The binder covers a mixed surface of helix, strand and loop on a methylated-DNA--[protein]-cysteine S-methyltransferase from Thermotogota, where exposed hydrophobic side chains lie between charged loops. Every structure and binding outcome described here is computed rather than measured.

Target sequence: MISFRPLPDGFETGDAVIDLLPFFDRTVWIEWLEHAPGLPMGGLVQARFLNRYTKPTRIRSQGALQFWEYLARERQTWEMVLLYPEGFSPFFLEVYERLLQDVPYGDTLSYSALATRVMRPNSPRAVGLAMSKNPWPLVVPCHRVVTKTGQLGGYGGGIENKRKLLEMERRSMD

Starting binder, an 82-residue helical minibinder: MKTYLERFLEAIRSGDASELDAFMGDPDFKFFIVSILEIVGDAELEEAKAWAERMYEAYRRGDREALEEFAEKVRELKARLR

Structure prediction before any mutation:
Amino acid sequence: MISFRPLPDGFETGDAVIDLLPFFDRTVWIEWLEHAPGLPMGGLVQARFLNRYTKPTRIRSQGALQFWEYLARERQTWEMVLLYPEGFSPFFLEVYERLLQDVPYGDTLSYSALATRVMRPNSPRAVGLAMSKNPWPLVVPCHRVVTKTGQLGGYGGGIENKRKLLEMERRSMD
Amino acid sequence: MKTYLERFLEAIRSGDASELDAFMGDPDFKFFIVSILEIVGDAELEEAKAWAERMYEAYRRGDREALEEFAEKVRELKARLR
Repeated sequence: MISFRPLPDGFETGDAVIDLLPFFDRTVWIEWLEHAPGLPMGGLVQARFLNRYTKPTRIRSQGALQFWEYLARERQTWEMVLLYPEGFSPFFLEVYERLLQDVPYGDTLSYSALATRVMRPNSPRAVGLAMSKNPWPLVVPCHRVVTKTGQLGGYGGGIENKRKLLEMERRSMD
Repeated sequence: MKTYLERFLEAIRSGDASELDAFMGDPDFKFFIVSILEIVGDAELEEAKAWAERMYEAYRRGDREALEEFAEKVRELKARLR
């Protein structure tokens, strides 16, 4: 189950564990807060796709283990808290919650359909911005949002890797 | 429920060519092997790919004993991810 919570007061980047995992021809950089008051199981601060391949680390965080399990096709759902900074857009959180609710592993949805589901049918561009600003890729599945004609649009991890993720998910739907 | 590796090892031991062909043609299985070697085996990417290629060569030449040895090594390493 996925839930959203604000970052704890006084959080600094040095408070988190950083793990690096392979992501096709690149690396996913994973920042996990192991625990804090009110977060006994920790939470994901963010994940980022580096523009190149970097040697992976050992897996130290519970979050990074789930990322590896997803990429290795041993996990289709997530069990974590997503941590957002002060001032994070409530509209973006609404879009992410709806995306998580309506677009499970192996499915896709259009930008315009998602805009309609968040009661903004005339604003698919605002949904696109929420996708481009997603701090938790893979977990919040912005790779599953495509155009009405099935074209990929953009992706922070690269368009070809978005295609590979969608193909991987379809292969897993046995 | 059998794990991915348990099914692979069974296919090797039983000689199930159809199942073996499916695993060896699956790019996600290749990711599984290579990433374990890098993360737990501390191999550089090209070393991990070369090791995996030796496993695929054992499959292609029909060397079931060698293939099983490769699969057992992967199982050992995967157990240390956690």

Initially, binder helix 3 lies across target P22, W68, L71 and A72. Its first residues meet target R73 and R171, and its far end reaches Y53 and the K55–I59 loop. Binder helix 5 also meets W68. All substitutions are in the binder.

## Trial 1: D26I/L81I

Introducing D26I/L81I gives a large predicted decline in binding. Binder D26, in the loop before helix 3, forms a salt bridge with target R73, whereas isoleucine only grazes R171. In helix 5, I81 keeps leucine's contacts with target I59 and W68. The lost charge pair is a plausible cause, though the two substitutions are not separated. The starting design remains the running best.

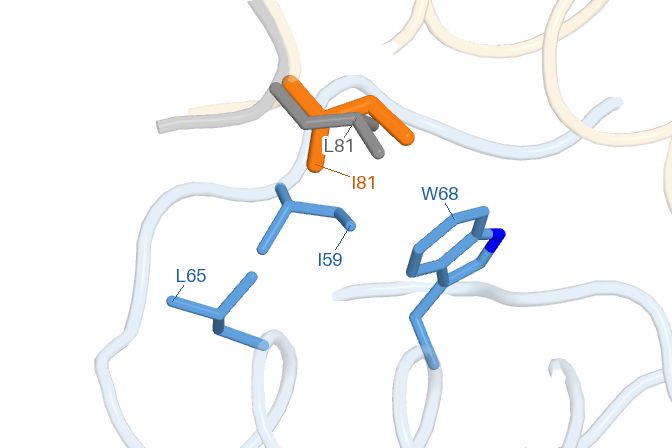
L81I beside target I59, L65 and W68, with the old side chain gray, the new one orange and target residues blue. The close-ups each come from a single predicted structure, whose polar contacts are dashed; the text goes by what most predictions agree on, which may be fewer bonds.

## Trial 2: I39M/E44Q

The I39M/E44Q variant is predicted to bind far less avidly than the running best. In helix 3, M39 retains target P56 and I59 but trades R58 for W68. Loop residue 44, now neutral, draws away from target K55, and binder D42 loses its salt bridge to that lysine. Poorer fit or weaker electrostatic attraction could be responsible, and neither substitution is kept.

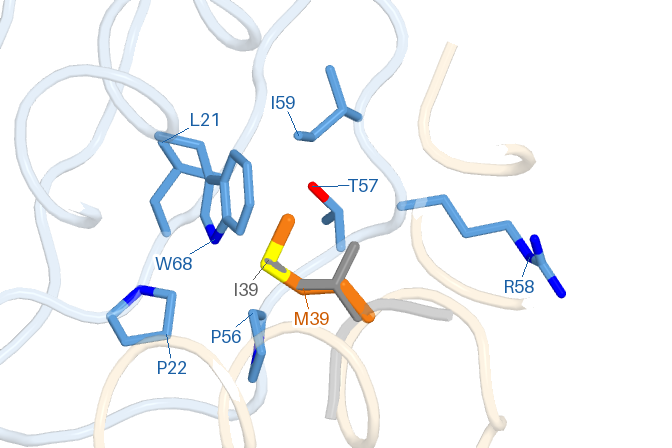
I39M with target P56, R58, I59 and W68.

## Trial 3: F32M/E38Q

For F32M/E38Q, the prediction is a gain in affinity. Both positions lie in helix 3. F32 contacts target W68, while the more flexible methionine also reaches A72. Q38 preserves glutamate's hydrogen bond to target Y53 and its contact with P56, so neither requires a charge. Binder A43 loses a backbone hydrogen bond to target K55. Better packing may explain the gain, but the credit belongs to the pair, which enters the running best.

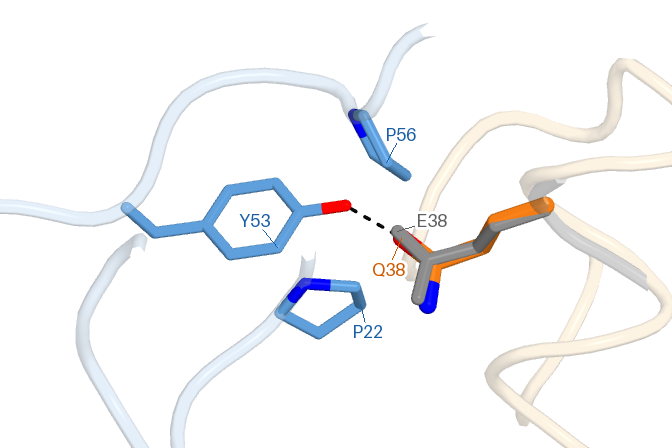
E38Q with target P22, Y53 and P56.

## Trial 4: L5F/P27I/L81V

Next to the running best, the L5F/P27I/L81V variant is predicted to bind much worse. Beforehand, L5 in helix 1 skims target E74, P27 at the start of helix 3 meets R171, and L81 rests against W68. The variant cannot be placed reliably on the target, so its contacts offer no explanation, and it is discarded.

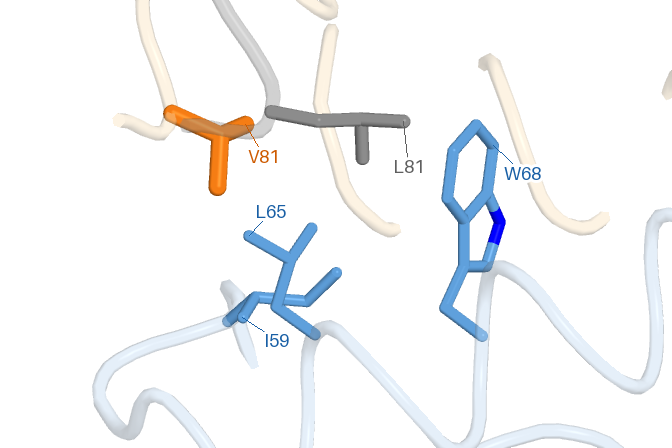
L81V near target I59, L65 and W68.

## Trial 5: Y4D/D26W

The computed outcome of Y4D/D26W is a large loss of binding. Y4 in helix 1 lies against target R73 and hydrogen-bonds to it; aspartate replaces this with a salt bridge. W26 touches R73 and R171 but gives up its own charge pair, and binder R7 now lies near the like-charged R73. Relocating the salt bridge apparently does not compensate for these changes, and the running best stands.

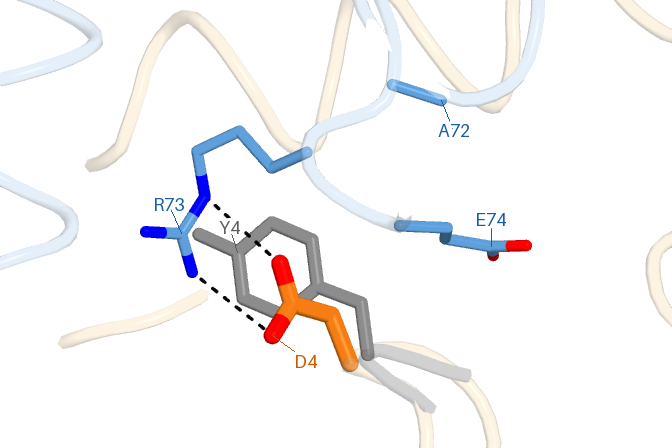
Y4D with target A72, R73 and E74.

## Trial 6: L5V/R82Y

Introducing L5V/R82Y produces no real shift in predicted binding. V5 loses a marginal contact with target E74. At the binder's C-terminus, tyrosine keeps arginine's contact with L65 and gives up a salt bridge to E69, but adds contacts with I59, S61 and Q62, including a hydrogen bond to the Q62 backbone. Gains and losses may cancel, and the pair is not carried forward.

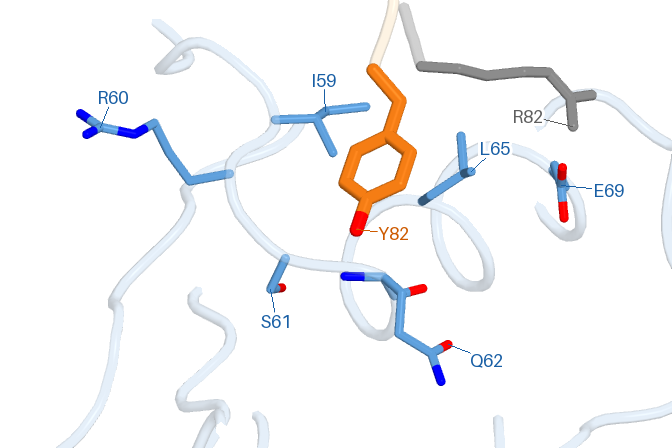
R82Y with target I59, S61, Q62, L65 and E69.

## Trial 7: A22R/D28A/I36L

The A22R/D28A/I36L variant is predicted to bind more avidly than the running best. A22 in helix 2 has no stable contact, whereas R22 hydrogen-bonds through its backbone to target R171, bonds to the S172 backbone and lies along M173. In helix 3, A28 sheds salt bridges to R73 and R171 while staying against R73 and M168, and L36 meets W68 as isoleucine did.

Binder Y4 loses its hydrogen bond to R73 but gains contact with E74 and M173, and the L5 backbone bonds to E74. A broader hold on the target's C-terminal tail may outweigh the lost charge pairs. All three substitutions join the running best.

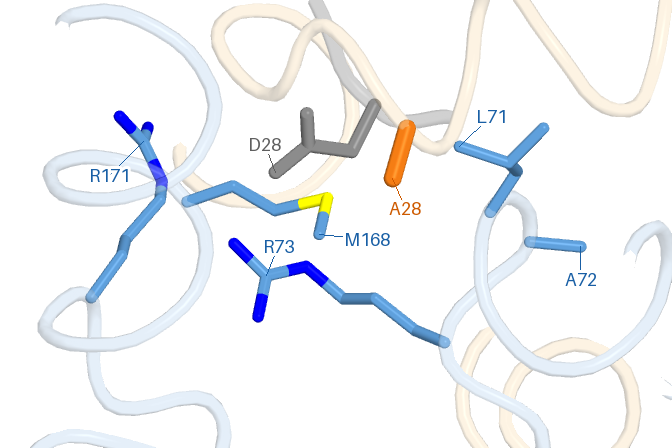
D28A with target A72, R73, M168 and R171.

## Trial 8: Y4F/R22K

Y4F/R22K is expected to lower affinity. Without the hydroxyl, F4 retains only E74 of tyrosine's three target partners, R73, E74 and M173. K22 keeps the positive charge but only brushes R171, losing arginine's hydrogen bonds and its contact with M173. Ring and charge alone thus seem insufficient to hold the tail, and the pair is rejected.

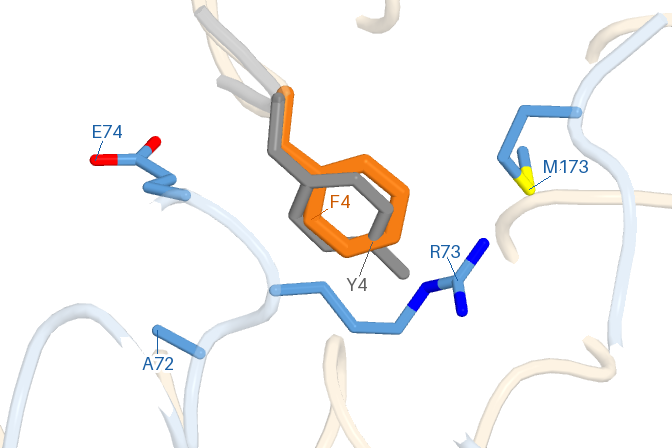
Y4F with target R73, E74 and M173.

## Trial 9: L5N/F31I/E44K

Compared with the running best, L5N/F31I/E44K is computed to bind far worse. F31 in helix 3 spans target P22, W68, L71 and A72, while the smaller isoleucine touches only F24. N5 adds a hydrogen bond to E74, and K44 loses a faint contact with K55. Several contacts with the target's tail also disappear. Vacating the central hydrophobic patch is a likely contributor, and nothing is retained.

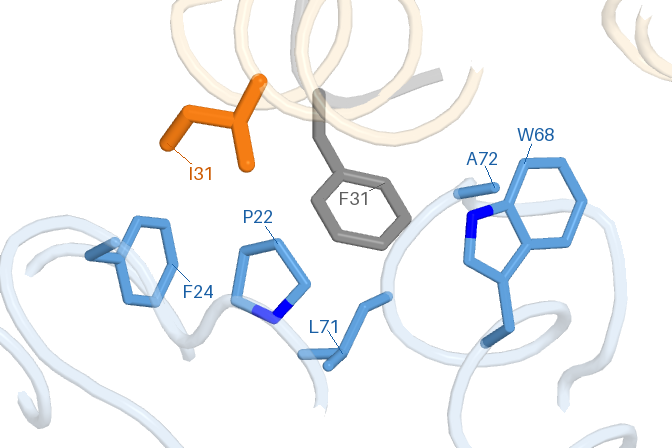
F31I with target P22, F24, W68, L71 and A72.

## Trial 10: R22A/F31M/D42L

The predicted outcome of R22A/F31M/D42L is a large loss of binding. M31, like isoleucine, leaves the four-residue patch for target F24, suggesting that hydrophobicity alone cannot replace the ring. A22 keeps the backbone bond to R171 but loses S172 and M173. In the loop after helix 3, L42 gives up a marginal contact with K55. The running best is unchanged.

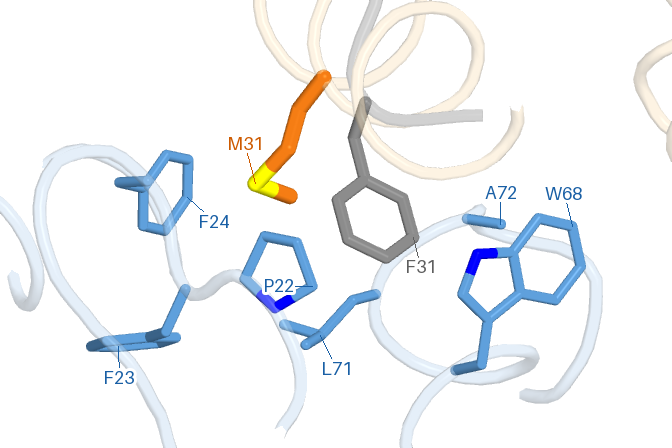
F31M with target P22, F24, W68, L71 and A72.

## Trial 11: T3R/S35Y/I39G

Introducing T3R/S35Y/I39G brings a steep decline in predicted binding. In the running best, T3 near the N-terminus touches target E74, S35 in helix 3 meets P22 and hydrogen-bonds to W68, and I39 lies against P56, R58 and I59. No trustworthy complex emerges for the variant, which is dropped. Tyrosine could crowd the serine's site, and glycine removes a side chain and tends to destabilize helices, but these explanations are conjectural.

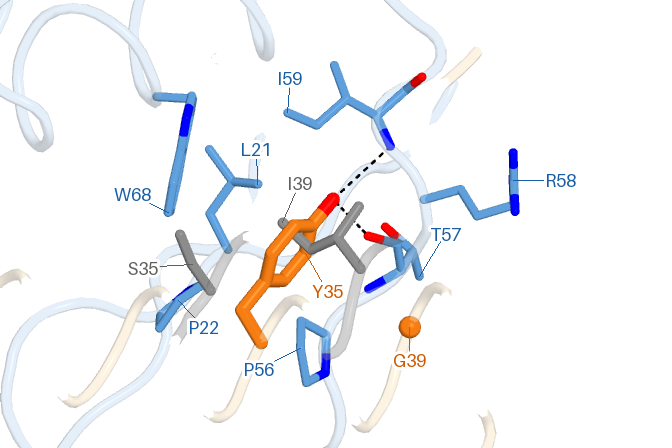
S35Y/I39G near target P22, P56, R58, I59 and W68.

## Trial 12: F23M/Q38S/L81F

The F23M/Q38S/L81F variant is expected to bind much less avidly than the running best. In helix 2, M23 loses phenylalanine's contact with target M173. S38 still touches P56 but, being shorter, no longer bonds to Y53. F81 has the same partners as leucine: I59, L65 and W68. Helix 1 also loses hydrogen bonds to E74 and M173. Both ends of the interface appear loosened, and the variant is set aside.

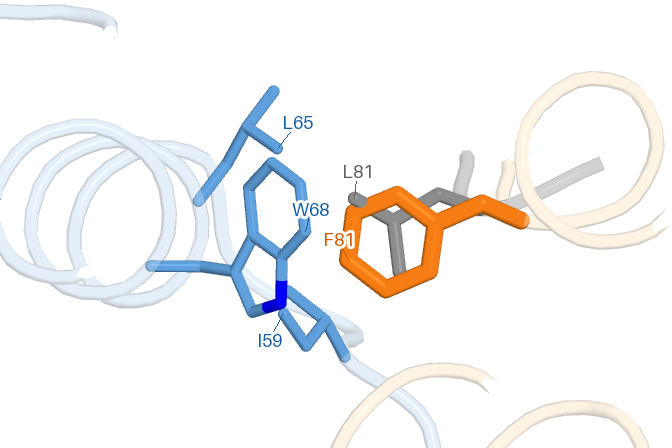
L81F with target I59, L65 and W68.

## Trial 13: A28D/M32F/I39L

For A28D/M32F/I39L, the prediction is a large drop in affinity. The two reversions restore D28's salt bridges to target R73 and R171 and place F32 against W68, A72 and E74. L39 loses R58 but adds L21, P22 and W68. Meanwhile, binder Y4 and R7 release target M173, and binder R7 and R80 approach the like-charged R73 and R58, respectively. These indirect costs may outweigh the added contacts, and the changes are not adopted.

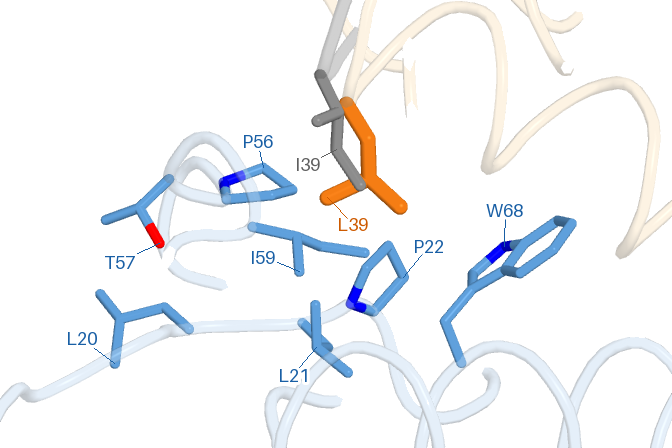
I39L with target L21, P22, P56, I59 and W68.

## Trial 14: R7W/R22V

Relative to the running best, R7W/R22V is predicted to bind far worse. R7 in helix 1 hydrogen-bonds to the backbone of target M173, whereas tryptophan only leans against that residue. V22 also touches M173 but loses the bonds to R171 and S172. Nonpolar contact seems a poor replacement for hydrogen bonds to the exposed tail, so both arginines stay.

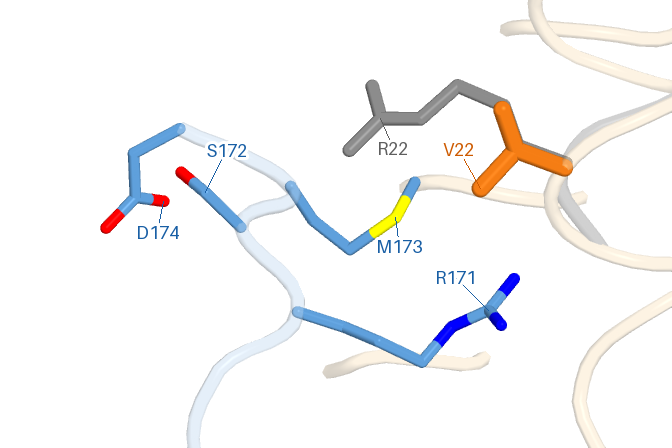
R22V with target R171, S172 and M173.

## Trial 15: V40F/E44Q/L45W

The modelled outcome of V40F/E44Q/L45W is a large loss of binding. Position 40 in helix 3 still grazes target R58, position 44 still grazes K55, and W45 in helix 4 meets Y53 as leucine did. Binder D26 loses contact with target R171, but such small changes do not account for the result. The variant is discarded.

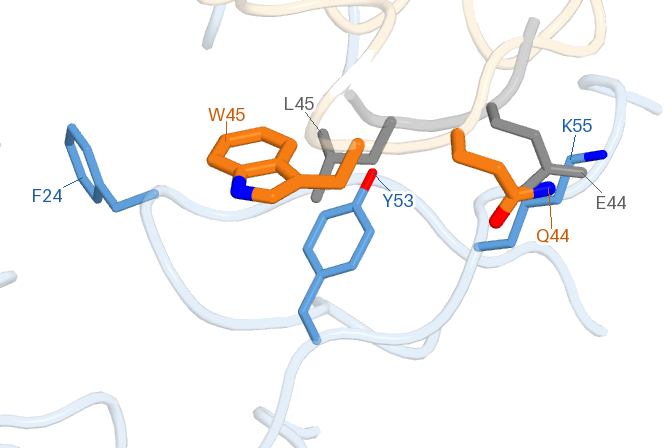
L45W/E44Q with target F24, Y53 and K55.

## Trial 16: Y4L/I12A/K78R

Introducing Y4L/I12A/K78R lowers predicted binding. L4 only skims target A72 and R73, and hydrogen bonds from binder L5, R7 and R22 to the target are lost. Position 12 in helix 1 remains outside the interface, while R78 in helix 5 preserves lysine's contact with W68 and salt bridge to E74. The pattern suggests that Y4 helps seat its neighbors, although it is not tested alone. The running best holds.

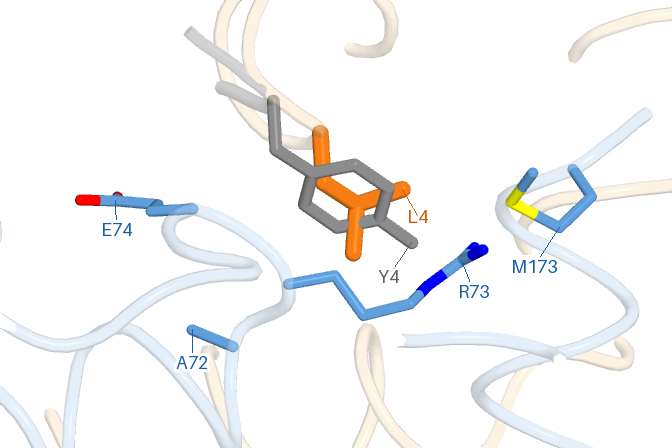
Y4L with target A72, R73, E74 and M173.

## Trial 17: Y4E/R22F/A28V

The Y4E/R22F/A28V variant is expected to bind less avidly than the running best. E4 forms a salt bridge with target R73 but leaves E74 and M173, and F22 makes only glancing contact with R73 and R171. V28 adds A72 to alanine's partners. Binder R7 and F23 also lose M173, so release of the tail again offers a plausible explanation. None of the three is kept.

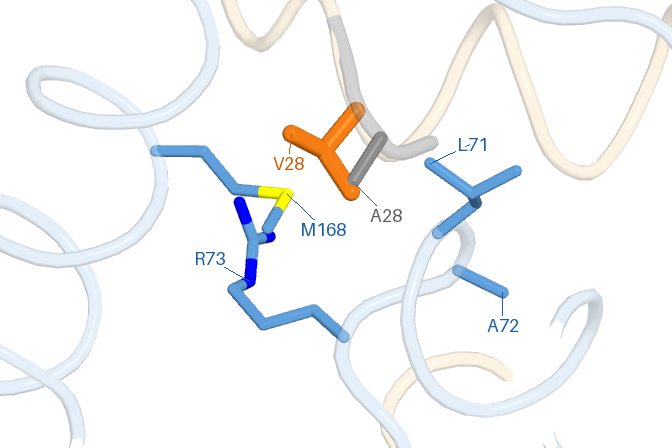
A28V with target L71, A72, R73 and M168.

## Final design and target preferences

The best design overall comes from trial 7 and carries A22R/D28A/F32M/I36L/E38Q. Its interface is confidently modelled, and it is predicted to bind far better than the starting design.

Final binder sequence: MKTYLERFLEAIRSGDASELDRFMGDPAFKFMIVSLLQIVGDAELEEAKAWAERMYEAYRRGDREALEEFAEKVRELKARLR

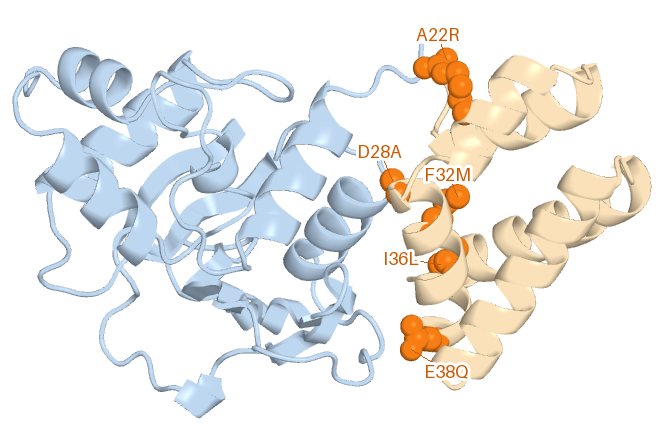
The whole final complex, with the target pale blue, the binder pale orange and side chains that differ from the start as orange spheres.

Because substitutions are always tested in groups, preferences at single positions are inferences. At the center, the predictions favor the aromatic ring of binder F31 against target P22, W68, L71 and A72. Around target W68, they favor aliphatic M32, L36 and L81, a small hydrogen-bonding S35, and a positive residue at 78 that also pairs with target E74. Toward target Y53 and the P56–I59 loop, they favor isoleucine at 39 and a polar side chain at 38 long enough to reach Y53.

At the other end, the predictions favor holding the target's R171–M173 tail with hydrogen bonds from binder R7 and R22, backed by the rings of Y4 and F23. Beside target R73, the preferred combination is an acidic D26 and a small, neutral A28.

They disfavor aliphatic replacements for F31, nonpolar replacements for D26 or R22, and changes to Y4, I39 or L81, even conservative ones. Extra salt bridges or larger side chains are best avoided when they come at the expense of the central packing or the hold on the tail.